Researcher: The target is a YbaB/EbfC DNA-binding family protein from Micromonosporaceae.

Its sequence is: MFDDEPADALGRIDRWEEAIRRRAEQAQALARRTEGLSATARSRDRLVEVTVGREGQIEDLRLAEGIRHQPAATTAREILATLRLAKADLVRQFDEATAATVGVDTETGRALMQSVRNRLGPVDDQQPADPSGGQ

The starting design, a 94-residue minibinder, is: NKKLKFKQIKISPAAKGAFEFVIDTAYKQFKKILKELIKEYNESKDKKIKKEYKKAMKILTKRFIRILEKLGRYNKEAAEKYLDEAENILKELQ

A model of the two together, with the target as the first chain:
């Protein structure tokens, strides 16, 4: 038999379980916000449009007729540059989803966003000749 | 190697990471409360009070296992890190 205050073991257990349930609800909300996540970017001349899914994979690539008036190598470079822009936008969307759910200024949020950036974002220092936009 | 039987729910890598942090937090706090209950059990001189603390340890451990089962549907690997230990603790309390 427990006293209400000094030996309220069940109360401690209940508060712990409730705190974990609230954290799980935040993780579930993040899962829902990121389920259908995608990003679309366009080149400055609007000849190239790239859509990426939530893992950074290309899901759509649209090329305007104007590509016929430039070297194929130019189009290839613009595709890769546009892909990097789409991935950068995807990172921003993950940041917004994290902020809205688990919070970005938490240990959890910071670790999650570092992982996302490592997977999607480290293309800014790469030369145009990089054959793969991924890791 | 206790394994969860539930079909995995497909979610983003970021969301899987969030569930892992929840599971790890649940484990850390479970262990903290368990240590407190063990200390209170050992400090109790009344046989009936000791029995109530042991019952509380069982309840705590059963609820932790339930949390692992529920959240393991989102991140099986994270939940399985602690499942064998939790089951062994429950077995020793019976």
């Amino acid at each position: 038999m427990f006293d209400d205050e000094p030996a309220d073991a069940l109360g401690r257990i209940d508060r712990w379980e409730e705190a974990i349930r609230r954290r799980a609800e935040q993780a579930q909300a993040l899962a829902r916000r990121t389920e259908g996540l995608s990003a679309t970017a366009r080149s400055r001349d609007r000849l190239v449009e790239v859509t990426v899914g939530r893992e950074g994979q290309i899901e759509d690539l649209r090329l305007a007729e104007g590509i016929r008036h430039q070297p194929a190598a130019t189009t290839a470079r613009e595709i890769l540059a546009t892909l990097r822009l789409a991935k950068a936008d995807l990172v921003r969307q993950f940041d917004e989803a994290t902020a809205a759910t688990v919070g970005v200024d938490t240990e959890t949020g910071r670790a999650l966003m570092q992982s996302v950036r490592n997977r999607l974002g480290p293309v800014d220092d790469q030369q145009p000749a990089d054959p793969s936009g991924g890791q | 190697n206790k394994k969860l039987k539930f079909k995995q729910i497909k979610i983003s890598p970021a969301a899987k990471g969030a569930f892992e942090f929840v599971i790890d937090t649940a484990y850390k706090q479970f262990k903290k409360i368990l240590k407190e209950l063990i200390k209170e059990y050992n400090e109790s001189k009344d046989k009936k009070i000791k029995k109530e603390y042991k019952k509380a340890m069982k309840i705590l451990t059963k609820r932790f296992i339930r949390i692992l089962e529920k959240l393991g549907r989102y991140n099986k690997e994270a939940a399985e890190k602690y499942l064998d230990e939790a089951e062994n603790i429950l077995k020793e309390l019976q």

Where do they meet?

Modeller: The site is mostly helical. It runs from the target's N-terminal loop past Ile13, Trp16, Ile20 and Ala27 to Thr34, and also takes in loop residues Arg54 and Glu55, along with Phe94 and a helical patch around Leu112. The binder covers it with two helices and the loop leading into the first. All the structures and binding outcomes here come from computation, not measurement.

Researcher: With the starting design as the incumbent, what does Phe64His do in the second helix?

Modeller: It is predicted to bind about as tightly, so the incumbent stays. Histidine lies against target Trp16 as phenylalanine does, suggesting that a smaller, more polar ring can serve. Elsewhere, binder Tyr53 gains a hydrogen bond to the backbone of target Asp4, while binder Glu40 comes close to that aspartate's like charge.

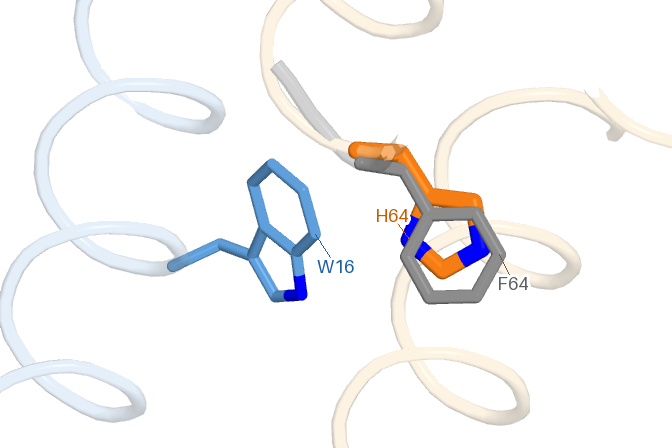
Phe64His beside target Trp16, with the old side chain in gray, the new one in orange and target residues in blue. Throughout, dashed lines are the polar contacts of just the one model drawn; the text counts only contacts that most of the models share.

Researcher: What about Glu40Ser, in the first helix?

Modeller: Predicted binding is much the same, and the edit is dropped. Glutamate forms a salt bridge with target Arg12, whereas the short serine only grazes target Phe2. Several neighbouring contacts shift too, so the bridge may be either dispensable or compensated for.

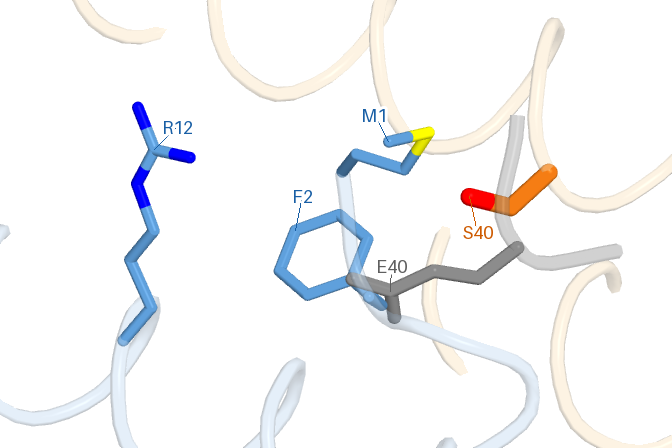
Glu40Ser with target Met1, Phe2 and Arg12.

Researcher: And Ala56Lys, in the second helix?

Modeller: The design is predicted to bind no more tightly or weakly, so alanine remains. It scarcely reaches target Ala9 and Ile13, while lysine's long chain rests against target Ala9 and Leu10. The extra contact brings no evident benefit.

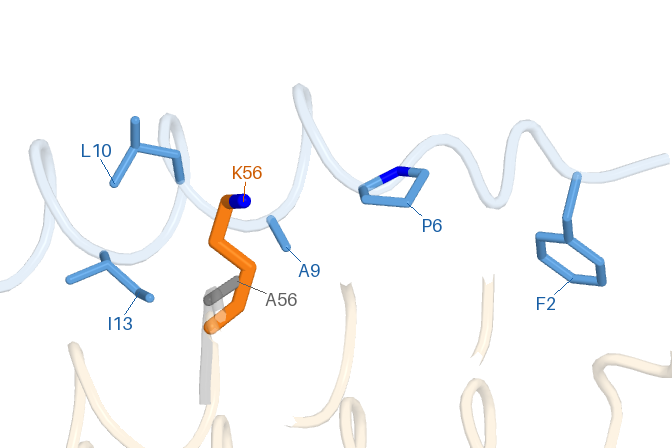
Ala56Lys with target residues including Ala9, Leu10 and Ile13.

Researcher: How does Tyr53Met fare, a turn earlier in that helix?

Modeller: Modelled affinity holds level, and the incumbent stands. Tyrosine lightly brushes target Pro6, Ala7, Ala9 and Arg12. The flexible methionine settles against target Glu5 instead, apparently an even trade.

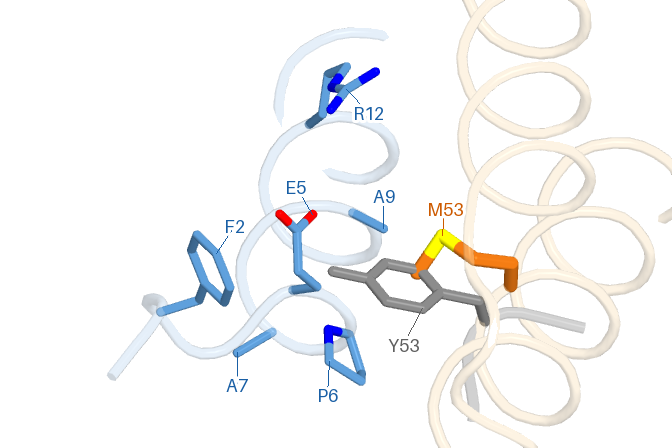
Tyr53Met with target residues including Glu5, Pro6 and Arg12.

Researcher: What happens with Gln29Phe, in the first helix?

Modeller: No real change in binding is predicted, so glutamine stays. It sits against target Trp16, and although aromatic rings can stack, phenylalanine hardly meets the tryptophan. Elsewhere, binder Arg66 gains a salt bridge to target Glu17 and binder Tyr53 a hydrogen bond to the target's Glu5 backbone, while binder Leu71 leaves target Ala24.

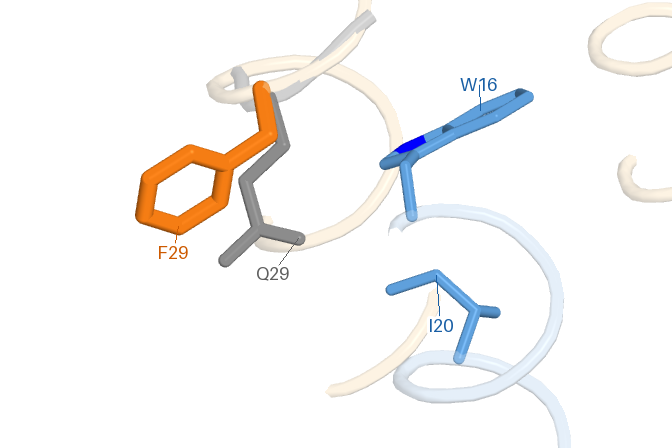
Gln29Phe with target Trp16 and Ile20.

Researcher: This round brings Leu60Ile, in the second helix. What follows?

Modeller: It is expected to bind like the incumbent and is not adopted. Both isomers nestle against target Ile13 and Trp16, so this hydrophobic patch seems to accept either branching pattern. Binder Tyr53 also picks up contact with target Ala9.

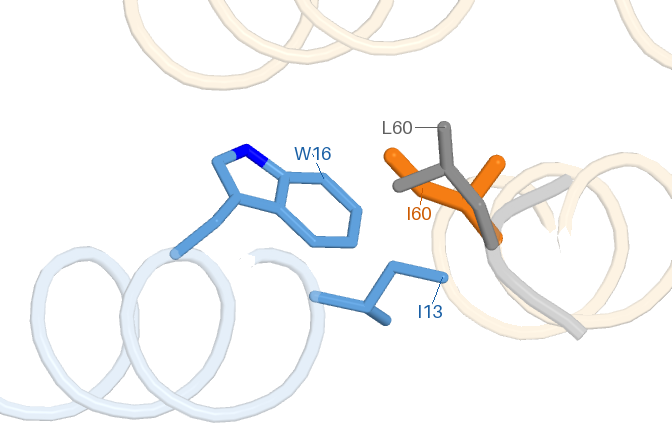
Leu60Ile with target Ile13 and Trp16.

Researcher: And Ala15Lys, near the start of the first helix?

Modeller: That design is predicted to bind more weakly, so alanine is retained. Its methyl group fits against target Leu30 and Ala31. Lysine keeps only the Ala31 contact and puts a positive charge near target Arg54. Nearby, binder Ile11 loses target Ala31, binder Ser12 its hydrogen bond to target Thr34, and binder Pro13 its contact with target Glu55. Bulk, repulsion or both probably unseat this segment.

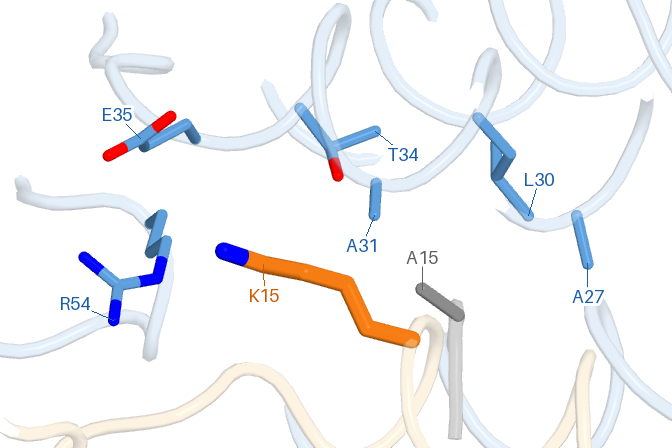
Ala15Lys with target residues including Leu30, Ala31, Thr34 and Arg54.

Researcher: What does Leu37Glu do, farther along that helix?

Modeller: It leaves predicted binding about where it is, and is set aside. Leucine leans on target Ala9, while glutamate only skims target Ala9 and Ile13. Target Arg12 loses its salt bridge with binder Glu40 but meets binder Ile33. The leucine's contact appears to contribute little.

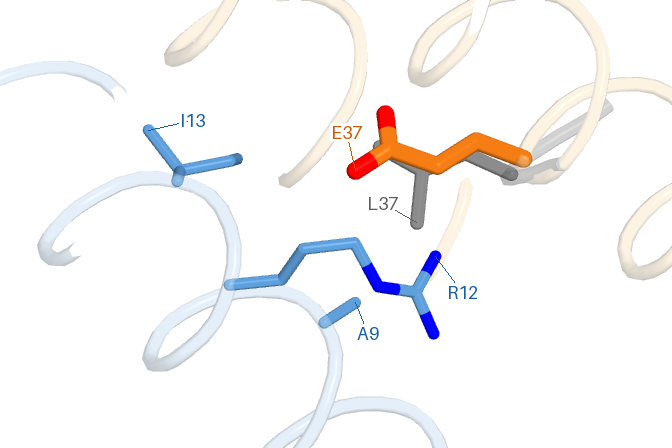
Leu37Glu with target Ala9, Arg12 and Ile13.

Researcher: Back in the second helix, how about Tyr53Leu?

Modeller: Computed affinity is essentially unchanged, and tyrosine stays. Its glancing contacts around target Pro6 give way to a leucine with no consistent partner, suggesting that they are worth little.

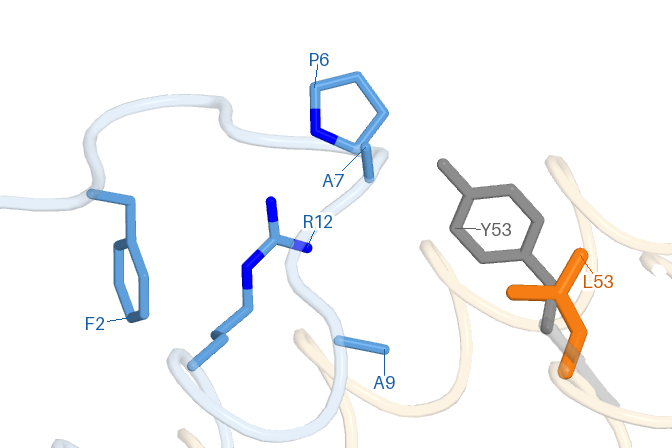
Tyr53Leu with target residues including Pro6, Ala9 and Arg12.

Researcher: And Tyr53Lys, at the same position?

Modeller: This too is predicted to bind about equally, and is not kept. In place of tyrosine's light contacts, lysine brings its charge near the likewise positive target Arg12, and binder Leu37 loses target Ala9. With methionine, leucine and lysine all tolerated, the position looks permissive.

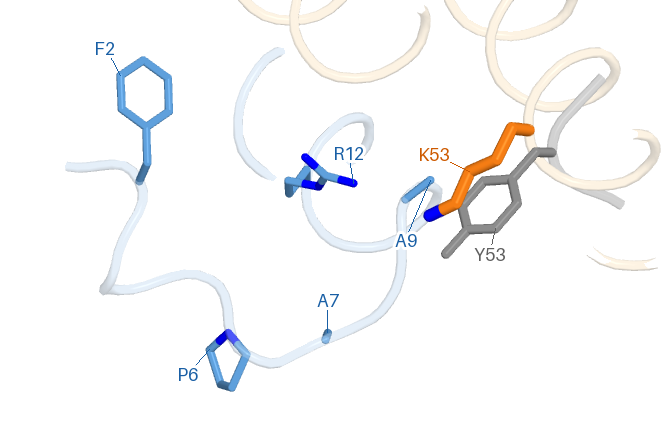
Tyr53Lys with target residues including Pro6, Ala9 and Arg12.

Researcher: What comes of Phe30Met, in the first helix?

Modeller: The prediction is for similar binding, so the incumbent continues. Methionine takes over phenylalanine's contact with target Trp16, which implies that a flexible nonpolar chain can stand in for the ring.

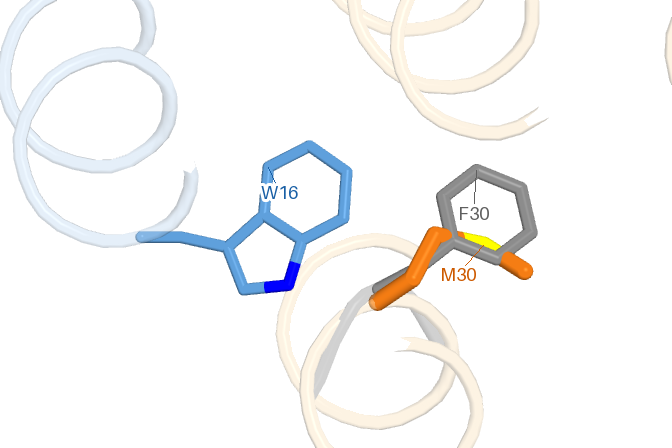
Phe30Met with target Trp16.

Researcher: How does Val22Lys do, also in the first helix?

Modeller: It is predicted to bind more weakly and is discarded. Valine tucks against target Arg23 and Ala24. Lysine hydrogen bonds to target Thr108, but lies alongside the positive Arg23 and gives up Ala24. Binder Ala18 and Leu71 lose target Ala27 and Ala24 respectively, and the backbone of binder Ala26 loses its hydrogen bond to target Trp16. A long, positive side chain seems to disturb more than its new bond repays.

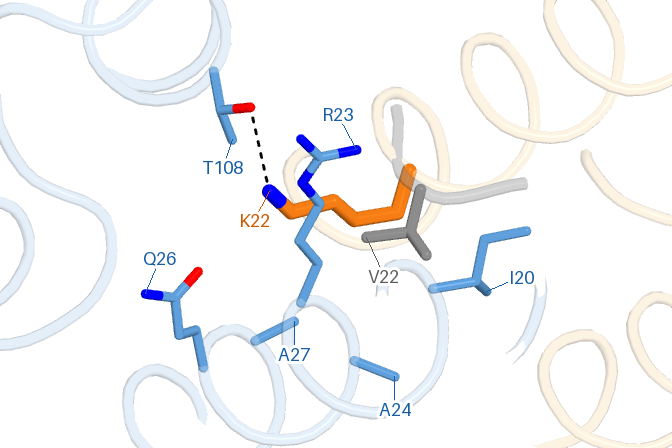
Val22Lys with target residues including Arg23, Ala24 and Thr108.

Researcher: What about Arg66His, in the second helix?

Modeller: Modelled binding hardly moves, so arginine remains. Neither side chain has a lasting contact with the target in this comparison, which may explain the indifference.

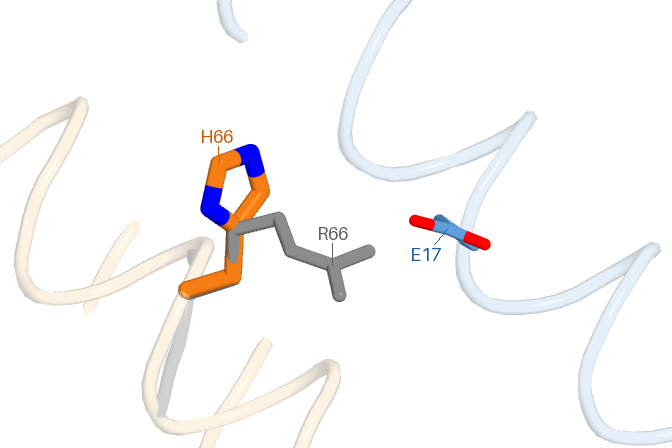
Arg66His with target Glu17.

Researcher: And Gly17Arg, early in the first helix?

Modeller: The design is predicted to bind more tightly and becomes the incumbent. Glycine, lacking a side chain, only just reaches target Leu112, whereas arginine lies against it. No salt bridge appears, so the gain plausibly comes from arginine's hydrocarbon stem covering the leucine. Replacing a flexible glycine may also steady the helix.

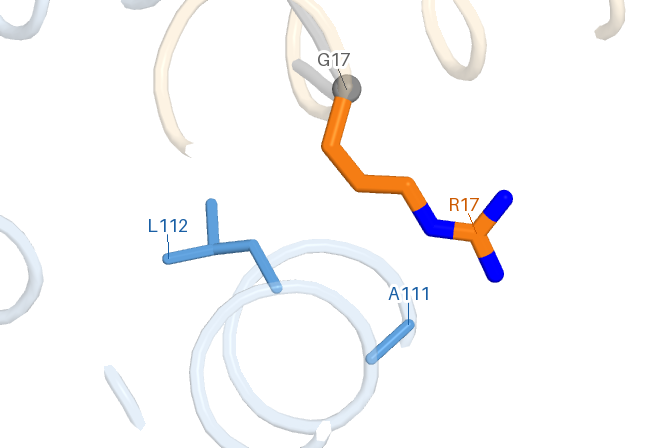
Gly17Arg with target Ala111 and Leu112.

Researcher: With Arg17 carried forward, what does Phe64Leu do in the second helix?

Modeller: Its predicted affinity is close to the new incumbent's, so phenylalanine stays. Leucine preserves the contact with target Trp16, and binder Tyr74 gains a hydrogen bond to target Gln28. Taken with the histidine round, this suggests that quite different side chains can supply the contact.

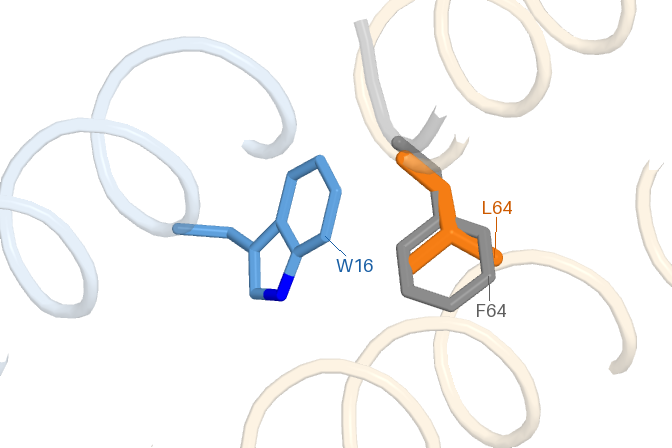
Phe64Leu with target Trp16.

Researcher: How about Gln29Ser, in the first helix?

Modeller: Binding is expected to be about as tight, and the edit is left out. Where glutamine rests on target Trp16, serine hydrogen bonds to it. However, the tryptophan loses its bond to the backbone of binder Ala26, so one hydrogen bond may simply replace another. Binder Leu71 also parts from target Ala24.

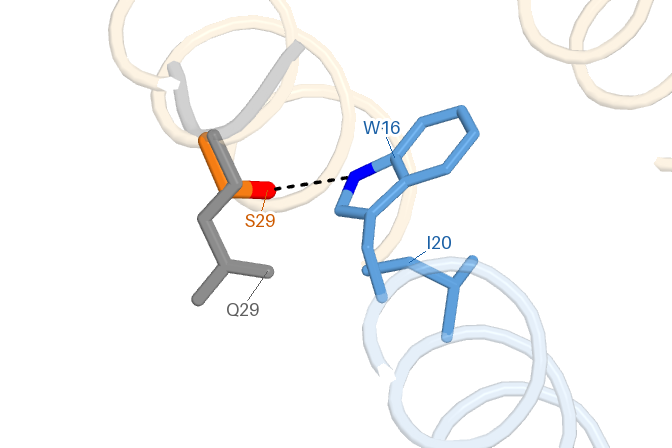
Gln29Ser with target Trp16 and Ile20.

Researcher: What happens with Phe21Leu, in the same helix?

Modeller: It makes no appreciable difference to predicted binding, and the incumbent holds. Phenylalanine spans target Glu107, Thr108 and Ala111. The smaller leucine keeps Thr108 and Ala111, which seems sufficient, even though binder Ser12 loses contact with target Arg54.

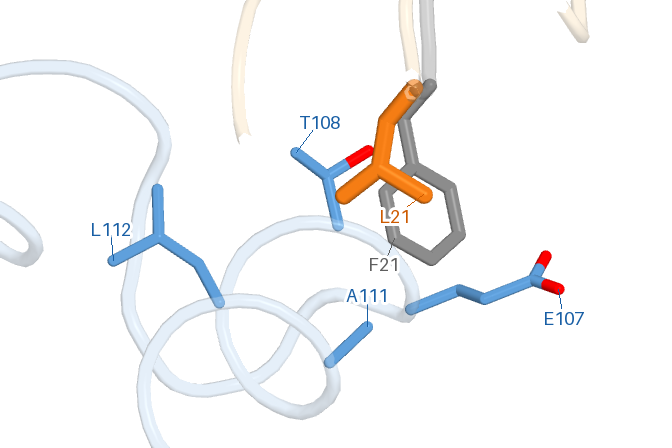
Phe21Leu with target Glu107, Thr108, Ala111 and Leu112.

Researcher: And Pro13Lys, at the start of that helix?

Modeller: With this edit the binder is predicted to bind more tightly, so it becomes the incumbent. Both residues touch target Glu55 and Arg119, but lysine adds a backbone hydrogen bond to Glu55, and binder Ile11 gains one to target Arg54. Proline has no amide hydrogen and restricts the chain, so removing it may let this segment pair with the target's loop. That apparently outweighs lysine's closeness to the positive Arg119, though whether lysine itself is needed is untested.

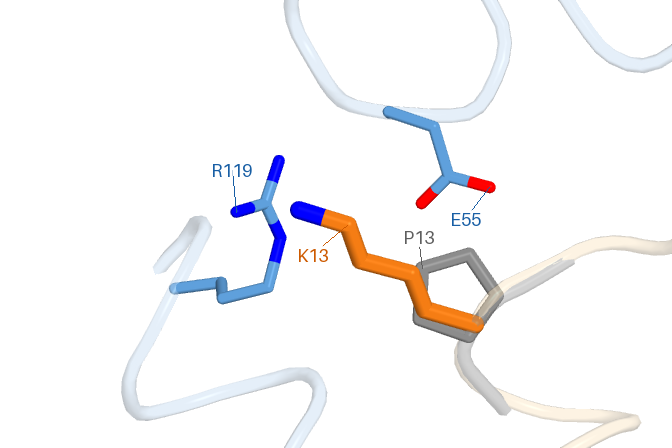
Pro13Lys with target Glu55 and Arg119.

Researcher: Which design is best overall?

Modeller: The one carrying Gly17Arg and Pro13Lys, which is predicted to bind far more tightly than the start, with a confidently modelled interface.

Its sequence is: NKKLKFKQIKISKAAKRAFEFVIDTAYKQFKKILKELIKEYNESKDKKIKKEYKKAMKILTKRFIRILEKLGRYNKEAAEKYLDEAENILKELQ

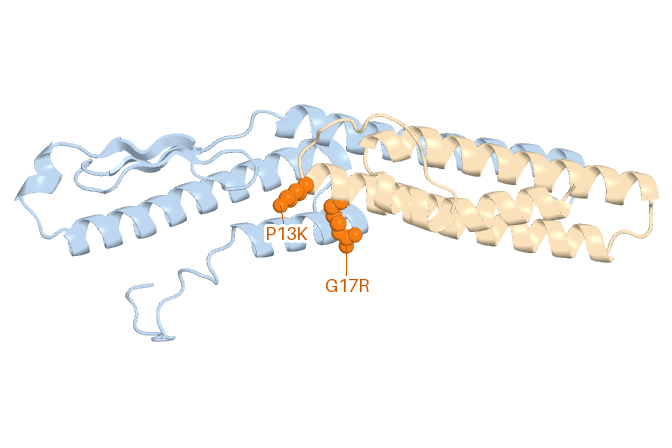
The whole final complex, with the target in pale blue, the binder in pale orange and the changed side chains, Lys13 and Arg17, as orange spheres.

Researcher: So what does this target want from a binder?

Modeller: The predictions are most sensitive to the early part of the binder's first helix. They favor a residue at position 13 that allows backbone hydrogen bonds with the target's Arg54 and Glu55 loop, and a side chain at 17 long enough to cover target Leu112. They also favor keeping compact, nonpolar residues at 15 and 22, facing target Ala31 and Ala24. Lysine is best avoided at both, near target Arg54 and Arg23, although these rounds do not separate size from charge.

Farther along, binder positions 30, 33, 60, 64 and 67 form a hydrophobic surface around target Trp16. The replacements at 30, 60 and 64 preserve that contact without improving predicted binding, so covering the tryptophan may count for more than the exact side chain. Binder positions 37, 40, 53 and 56, toward the target's N-terminus, tolerate varied chemistry, and the predictions show no preference among the residues tried there.